A nanobody against HybE

Our target is the bacterial hydrogenase-2 operon protein HybE.

Its sequence is: MHSEFPHDEPPEQGMAAGRVGFDSDPAAQLIAQYQQIATGEMHDLPFYRAGIPVSAVMRPFDGQWIGCVLTPWMLSVVILPGPDQAWPARKIGDRLALQLPRGNMTFMVGELPQSGQLLSCSLMSPLDPHLEAEQAEQLMRDTLTMLLSLPVTETHEVDLSRRALFSRRG

Our starting nanobody is: EVKLVESGGGLVQPGGSLRLSCAASGFDFSINNMGWYRQTPGKQRDLVADIFDNGRTRYGDSVKGRFTISRDNTKNTVYLQMNSLKPEDTAVYYCAAIVFIGHGKVYWGQGTQVTVSS

Modelled complex:
């Protein structure tokens, strides 16, 4: 292995590898990865908000990790595989519909250097230029609470989005 | 591999118009913010216009009302219509794809020169 070459070159089609899930809360790993990303090209863009910290909150939900990530440029909902899940390889940028307690949301397949495949849904990209750090962090927490706390009071079709998304649930 | 290829730059007189195009490949065009940025020597790249995956647009203050960004997701192409050009619009214009999902990456084209001079 030569130190002058990257260890991993993305395929032309941009596949995110399949992976087994996280046994413990991945929030700290997400924060570390996004802090590293924030030192690169995103830092130099006009919408980069230097006063906004990288933050993440994650909770277990229905066998996976769901949470929100706040960075100097975005607020997003993310899903990572839970301890008993194995996700198949997926094409980066593919869209998957998930049924959450608040309703259907469309997520997109992405990949992070260390945590691997994730699903994400951008809520604010780029951030509102008038949004202050304290407000942004509160919005992050409120969003996660809202996504998970409202009961589905009507019987909806058999959680079809969960079955379409995760092979383990089949 | 992600590739962005700009075209349509050139020399134009004040008050004239140009239309820039940026052909994108190597990623799902419909999921990313696309934009045009410009750079003059010695300065950082400035936002000219962004267009989001839902069609929402944003413009830099100095170009609002004169420039129009659009996208054609079936052709993986973003456009910048530049009208009423002024000498201060002279710059290298870069197409950008800003991937907010996952790794948070910016992909840049090679740039195309726009020169507004009489």
């Amino acid at each position: 292995m030569h130190s002058e070459f990257p260890h991993d070159e993305p395929p032309e089609q941009g596949m995110a590898a399949g992976r087994v899930g996280f046994d413990s809360d991945p929030a700290a790993q997400l924060i570390a990865q996004y802090q590293q990303i924030a030192t690169g090209e995103m830092h130099d863009l006009p919408f980069y908000r230097a006063g906004i910290p990288v933050s993440a909150v994650m909770r277990p939900f229905d066998g996976q990790w769901i949470g929100c990530v706040l960075t100097p440029w975005m607020l997003s909902v993310v899903i990572l595989p839970g301890p008993d899940q194995a996700w198949p390889a997926r094409k980066i940028g593919d869209r998957l519909a998930l049924q959450l307690p608040r309703g259907n949301m469309t997520f997109m397949v992405g990949e992070l250097p260390q945590s691997g495949q994730l699903l994400s849904c951008s809520l604010m990209s780029p951030l509102d230029p008038h949004l202050e750090a304290e407000q942004a962090e509160q919005l992050m927490r409120d969003t996660l609470t809202m996504l998970l706390s409202l009961p589905v009071t009507e019987t909806h079709e058999v959680d079809l989005s969960r079955r379409a998304l995760f092979s383990r649930r089949g | 591999e992600v590739k962005l290829v700009e075209s349509g730059g050139g020399l134009v007189q004040p008050g004239g118009s140009l239309r820039l195009s940026c052909a994108a490949s190597g990623f799902d065009f419909s999921i990313n913010n696309m934009g045009w940025y410009r750079q003059t020597p010695g300065k950082q790249r400035d936002l000219v216009a962004d267009i989001f995956d839902n069609g929402r647009t944003r413009y830099g203050d100095s170009v609002k009302g004169r420039f129009t960004i659009s996208r054609d997701n079936t052709k993986n192409t973003v456009y910048l219509q530049m009208n009423s050009l002024k000498p201060e619009d002279t710059a290298v214009y870069y197409c950008a794809a800003i991937v907010f999902i996952g790794h948070g990456k910016v992909y840049w084209g090679q740039g195309t020169q726009v020169t507004v001079s009489s």

Every structure and binding outcome here comes from computation rather than experiment.

We begin with Ile101Arg, numbering each chain sequentially. Ile101, in the binder's CDR3 loop, rests against the target's Met108. So here's the deal with this mutant: it is predicted to bind worse than the starting design, which remains the current lead. It cannot be placed reliably on HybE, but a charged side chain is plausibly a poor partner for methionine.

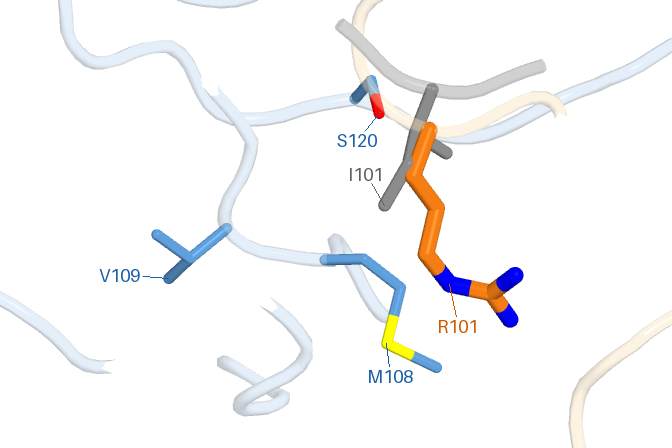
Ile101Arg near target Met108, Val109 and Ser120, with the old side chain gray, the new one orange and target residues blue. Here and below, any dashes link polar atoms that lie close in one sampled model; the text goes by what most predictions agree on, which may be fewer bonds.

Next is His103Tyr, also in CDR3, where the histidine only grazes target Ile37, Glu111 and Leu112. Predicted binding with this replacement worsens. No dependable structure emerges, and such faint original contacts do not explain the loss.

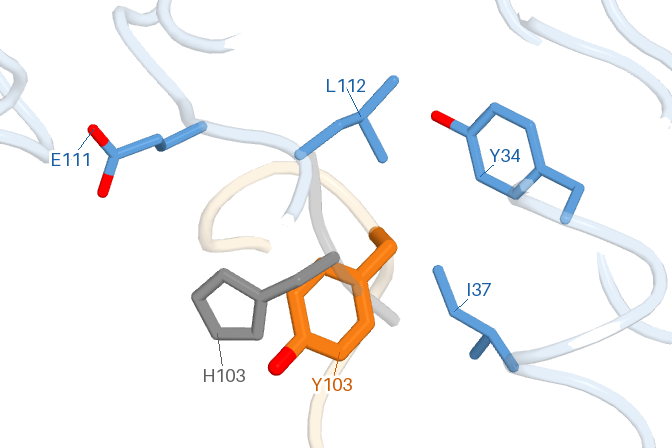
His103Tyr beside target Tyr34, Ile37, Glu111 and Leu112.

Ser30Gly/Asn33Phe takes us to CDR1, where Ser30 brushes target Arg95 and Asn33 brushes target Ser125 and Pro126. Note that this mutant is expected to bind less tightly than the current lead. Its placement is uncertain, and we cannot separate the glycine's flexibility from the phenylalanine's bulk.

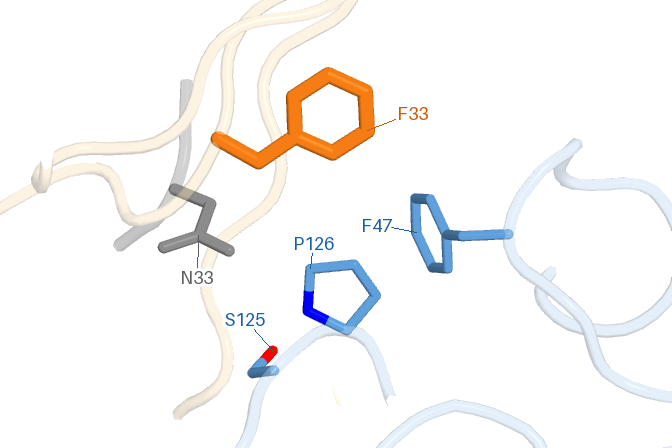
Asn33Phe with target Phe47, Ser125 and Pro126.

Back in CDR3, consider Phe100Leu/His103Val. Phe100 lies against target Phe47, Trp73, Ser125 and Pro126, while His103 has the light contacts we just met. Here the prediction is weaker binding. There is no trustworthy pose; losing a ring beside two aromatic residues could matter, but either replacement might be responsible.

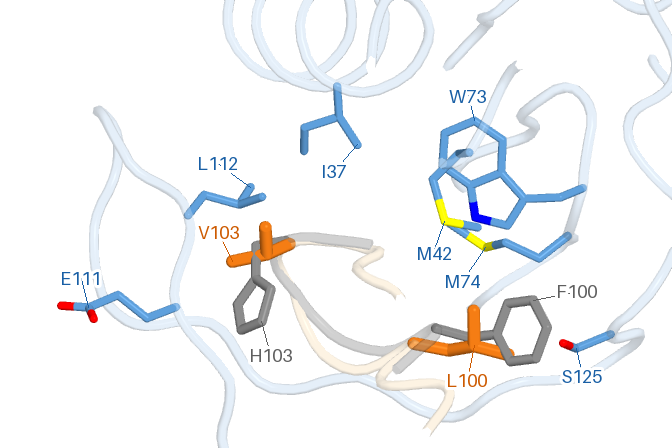
Phe100Leu/His103Val among target Ile37, Met42, Trp73 and Glu111.

Lys105Asn changes a CDR3 lysine that forms a salt bridge with target Glu41. Modelled binding worsens. We cannot say where this mutant sits, but a shorter, neutral asparagine cannot make that charge pair, which is a likely cost.

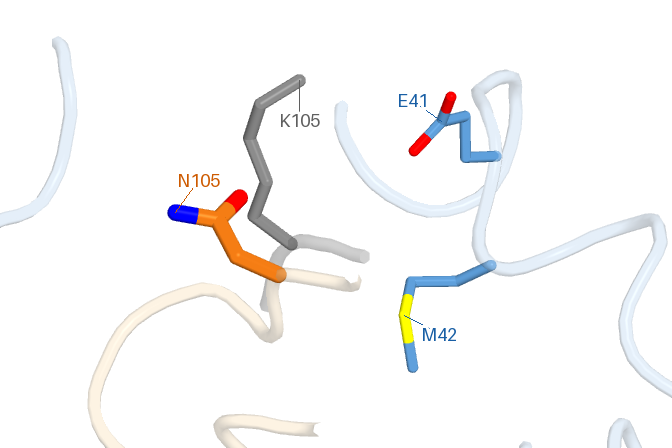
Lys105Asn near target Glu41 and Met42.

Phe100Gly/Val106Arg changes the ring beside target Phe47 and Trp73, along with a CDR3 valine touching target Met42 and Leu45. This mutant is computed to bind less tightly than the current lead. It finds no convincing position, perhaps because one hydrophobic side chain vanishes and another gives way to a charge.

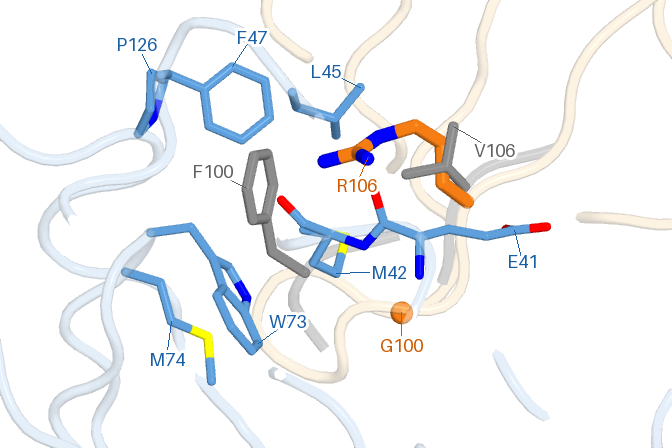
Phe100Gly/Val106Arg laid onto the earlier pose, with target Met42, Leu45, Phe47 and Trp73.

Now take Phe100Leu alone, at that same aromatic patch. Here's how it comes out: it is predicted to bind worse. Again the pose is unresolved, but this time we have isolated the replacement. Leucine is hydrophobic too, so the site probably prefers the size and flat face of phenylalanine.

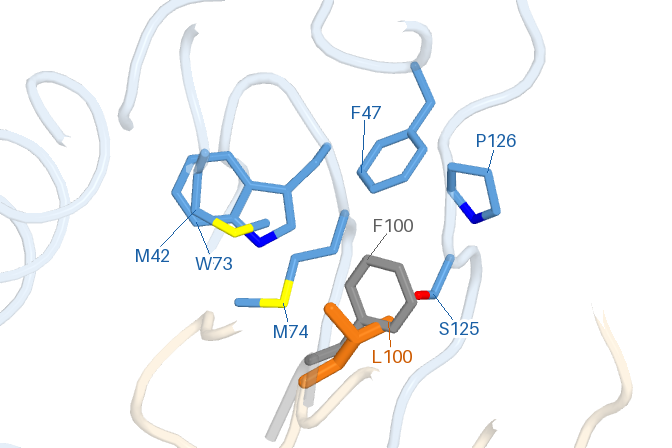
Phe100Leu with target Phe47, Trp73, Ser125 and Pro126.

In Ile98Val/Gly102Val, both in CDR3, the isoleucine leans on target Phe47 and the glycine's backbone hydrogen-bonds to target Tyr34. Expected binding with this pair declines. Without a reliable complex, we can only suggest that a shorter residue 98 loses contact, or that a branched residue 102 constrains the loop. The starting design is still the current lead.

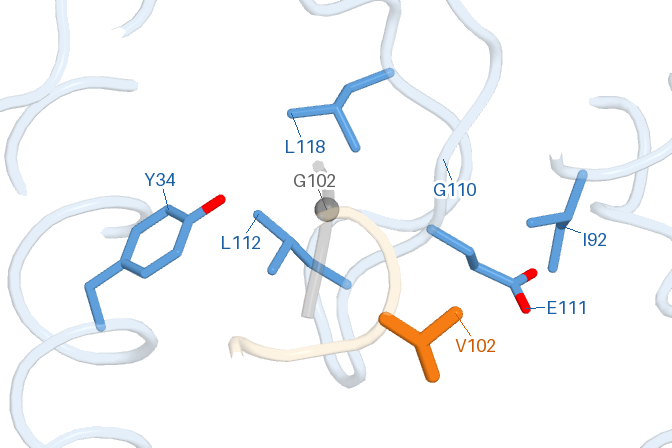
Gly102Val laid onto the earlier pose, near target Tyr34, Ile92 and Glu111.

Phe29Tyr adds a hydroxyl to a CDR1 ring that has no consistent contact with HybE. This mutant is predicted to bind more tightly, and it becomes the current lead. Tyr29 settles against target Ile92 and Gly93, and the binder shifts. Its Leu47 now meets target Pro46 and its Arg58 meets target Phe47, while its Trp108 leaves target Leu45. The gain may owe as much to this reseating as to the tyrosine's own contacts.

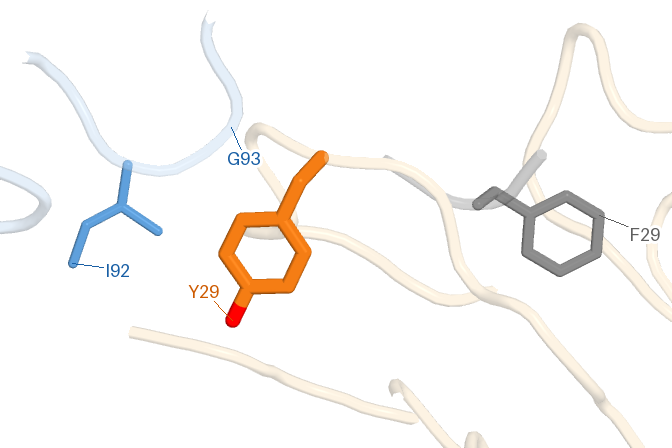
Phe29Tyr beside target Ile92 and Gly93, with the old binder laid onto the new pose.

On that background comes Gly102Ala/Gly104Glu. In CDR3, Gly102 has its backbone hydrogen bond to target Tyr34, and Gly104 skims target Met42 and Trp73. So here's the deal with this pair: it is predicted to bind better, and both replacements carry forward. Ala102 gives up the hydrogen bond and only brushes target Ile92 and Glu111. Glu104 lies along target Ile37, Met42 and Trp73, and hydrogen-bonds to that tryptophan. Glutamate plausibly suits this spot because its carbon stem covers nonpolar surface while its tip can accept a bond from the indole, though we cannot divide the credit between the two replacements.

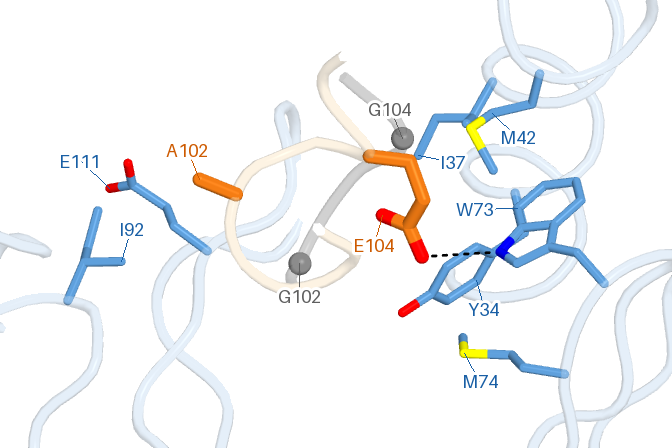
Gly102Ala/Gly104Glu with target Tyr34, Ile37, Met42 and Trp73, the old binder laid onto the new pose.

Asp28Leu/Ala102Thr changes that lightly engaged alanine and a CDR1 aspartate that sits against target Lys91. Computed binding worsens. Thr102 makes firmer contact with target Ile92, but Leu28 leaves the lysine and merely grazes target Pro11 and Gln13. Losing a negative charge beside a positive one is a reasonable suspect, though the threonine may contribute.

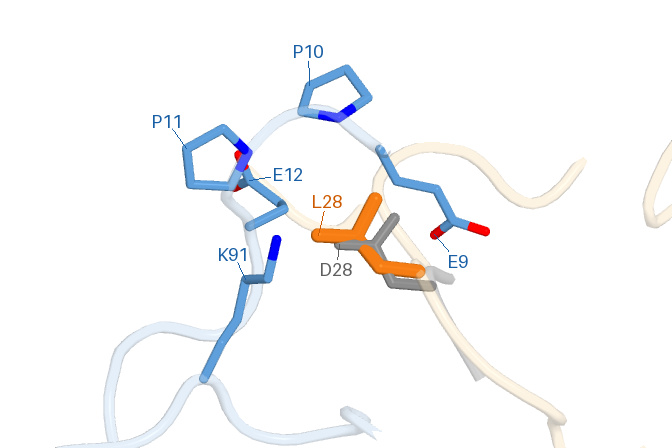
Asp28Leu with target Glu9, Pro11, Glu12 and Lys91.

Arg56Ile moves us to CDR2, where the arginine rests on target Pro126. This mutant is predicted to bind far more tightly than the current lead, and takes its place. Ile56 touches the same proline, so the contacts alone do not explain the jump. Perhaps a compact hydrophobic side chain fits the proline ring without the cost of confining a flexible, charged one.

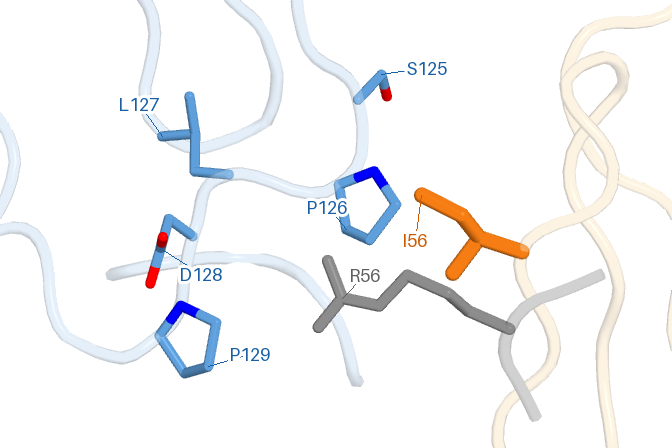
Arg56Ile beside the target stretch from Ser125 to Pro129.

Next is Phe100Trp/Glu104Asp. The binder's Phe100 now nestles among target Met42, Phe47, Trp73 and Met74, and its Glu104 touches target Ile37 and Met42 while bonding to Trp73. The story here is worse predicted binding. Trp100 keeps those neighbours and adds target Ser125, but Asp104 loses Trp73 altogether. Elsewhere, binder Ala102 replaces Ile101 against target Ile92, and binder Val106 leaves target Leu45. Aspartate may be too short, or tryptophan may push the loop aside.

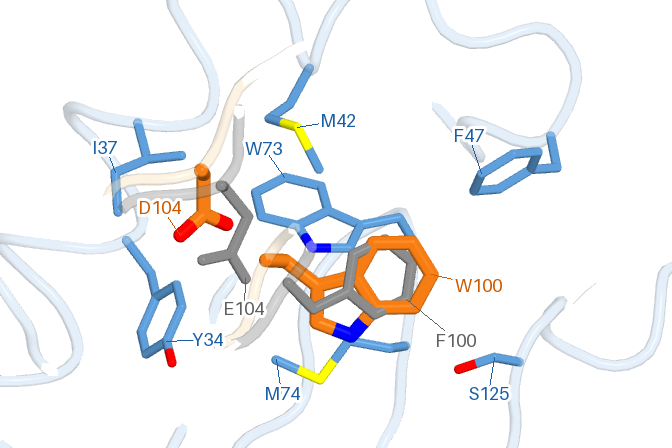
Phe100Trp/Glu104Asp among target Ile37, Met42, Phe47, Trp73 and Ser125.

Phe100Glu changes only the ring in that cluster of methionines and aromatics. Predicted binding worsens sharply. Glu100 hydrogen-bonds to target Ser125, but the ring's contacts disappear, as does the bond from binder Glu104 to target Trp73. A polar bond apparently cannot repay the loss of this hydrophobic anchor.

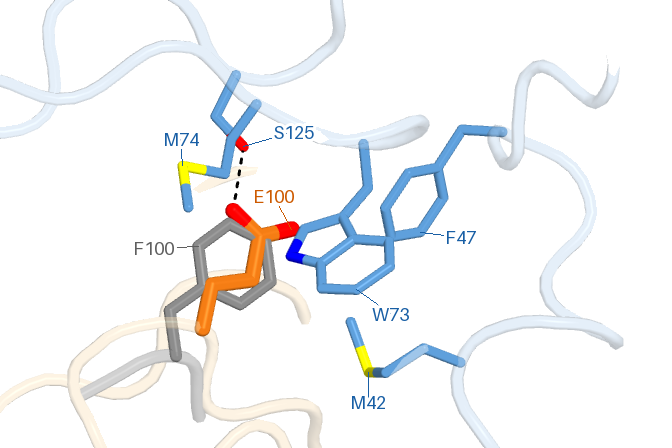
Phe100Glu with target Met42, Phe47, Trp73, Met74 and Ser125.

In Arg58Asn/His103Gly, the CDR2 arginine lies against target Pro46 and Phe47, and the CDR3 histidine now meets target Pro113. Note that this mutant is expected to bind more tightly, making it the current lead. Asn58 only skims target Pro46, and binder Val106 loses target Leu45, but Gly103 forms a hydrogen bond with target Glu111, backbone to backbone. Glycine's freedom may let the loop approach that strand, although neither replacement is tested alone.

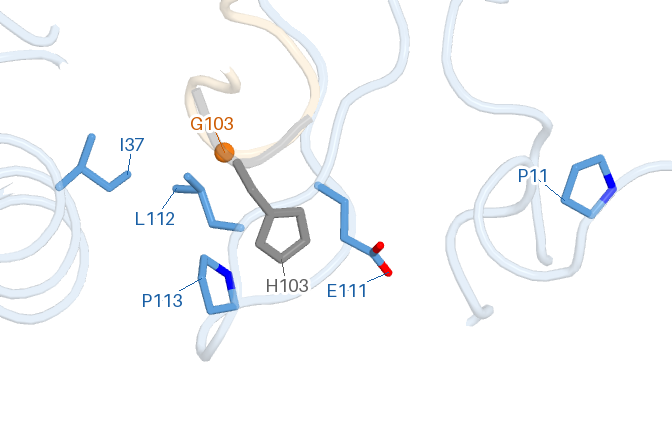
His103Gly near target Glu111, Leu112 and Pro113.

Ile101Val/Gly103Leu changes two CDR3 residues whose backbones both bond to the backbone of target Glu111; Ile101 also touches target Ile92 and Met108. Here's how this one fares: it is predicted to bind worse. Val101 keeps only Ile92, Leu103 meets target Pro113, and both backbone bonds are gone. The pairing with the strand probably depends on isoleucine's reach, glycine's flexibility, or both.

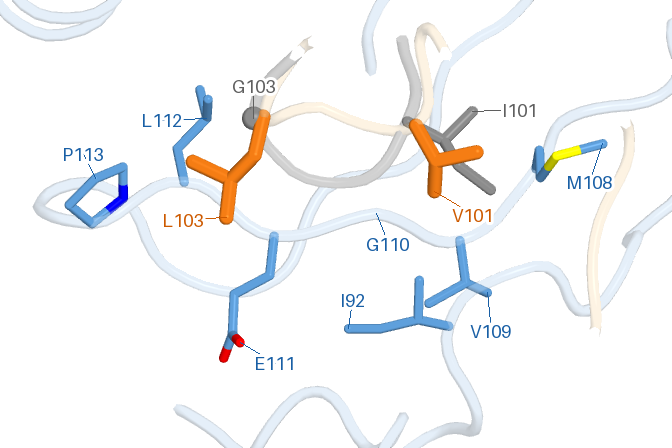
Ile101Val/Gly103Leu with target Ile92, Met108, Glu111 and Pro113.

The best design, then, carries Phe29Tyr/Arg56Ile/Arg58Asn/Gly102Ala/His103Gly/Gly104Glu. It is predicted to bind far better than the start, with a confidently modelled interface.

Its sequence is: EVKLVESGGGLVQPGGSLRLSCAASGFDYSINNMGWYRQTPGKQRDLVADIFDNGITNYGDSVKGRFTISRDNTKNTVYLQMNSLKPEDTAVYYCAAIVFIAGEKVYWGQGTQVTVSS

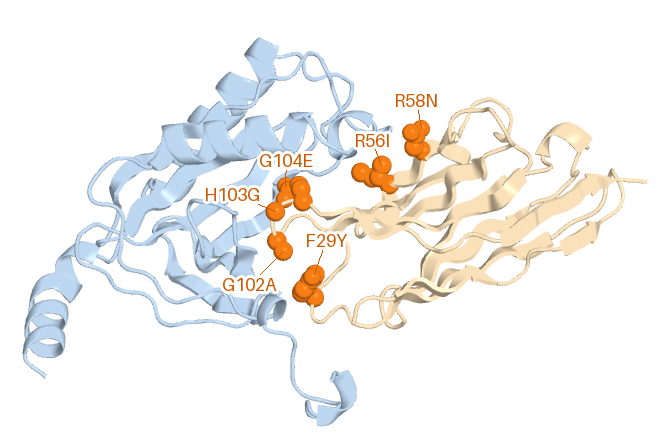
The final complex, with HybE pale blue, the nanobody pale orange and the changed side chains as orange spheres.

So what does HybE want from a binder? The predictions favor a CDR3 that covers its hydrophobic patch, with Phe100 among target Met42, Phe47, Trp73 and Met74, Ile98 alongside, and a glutamate at 104 long enough to bond to target Trp73. They also favor backbone pairing with target Glu111, made by Ile101 and Gly103 with a small alanine between them.

Around that core, they favor a tyrosine at binder position 29 against target Ile92 and Gly93, and a hydrophobic isoleucine at 56 against target Pro126, which binder Phe52 also covers. An acid at 28 appears useful too, since it ends up in a salt bridge with target Lys91.

The predictions argue against leucine and especially glutamate at binder position 100 and, at least in the starting design, against arginine at 101, tyrosine at 103 and asparagine at 105. More tentatively, because the evidence comes from paired replacements, they disfavor branched side chains at 102 and 103 and a shorter acid at 104.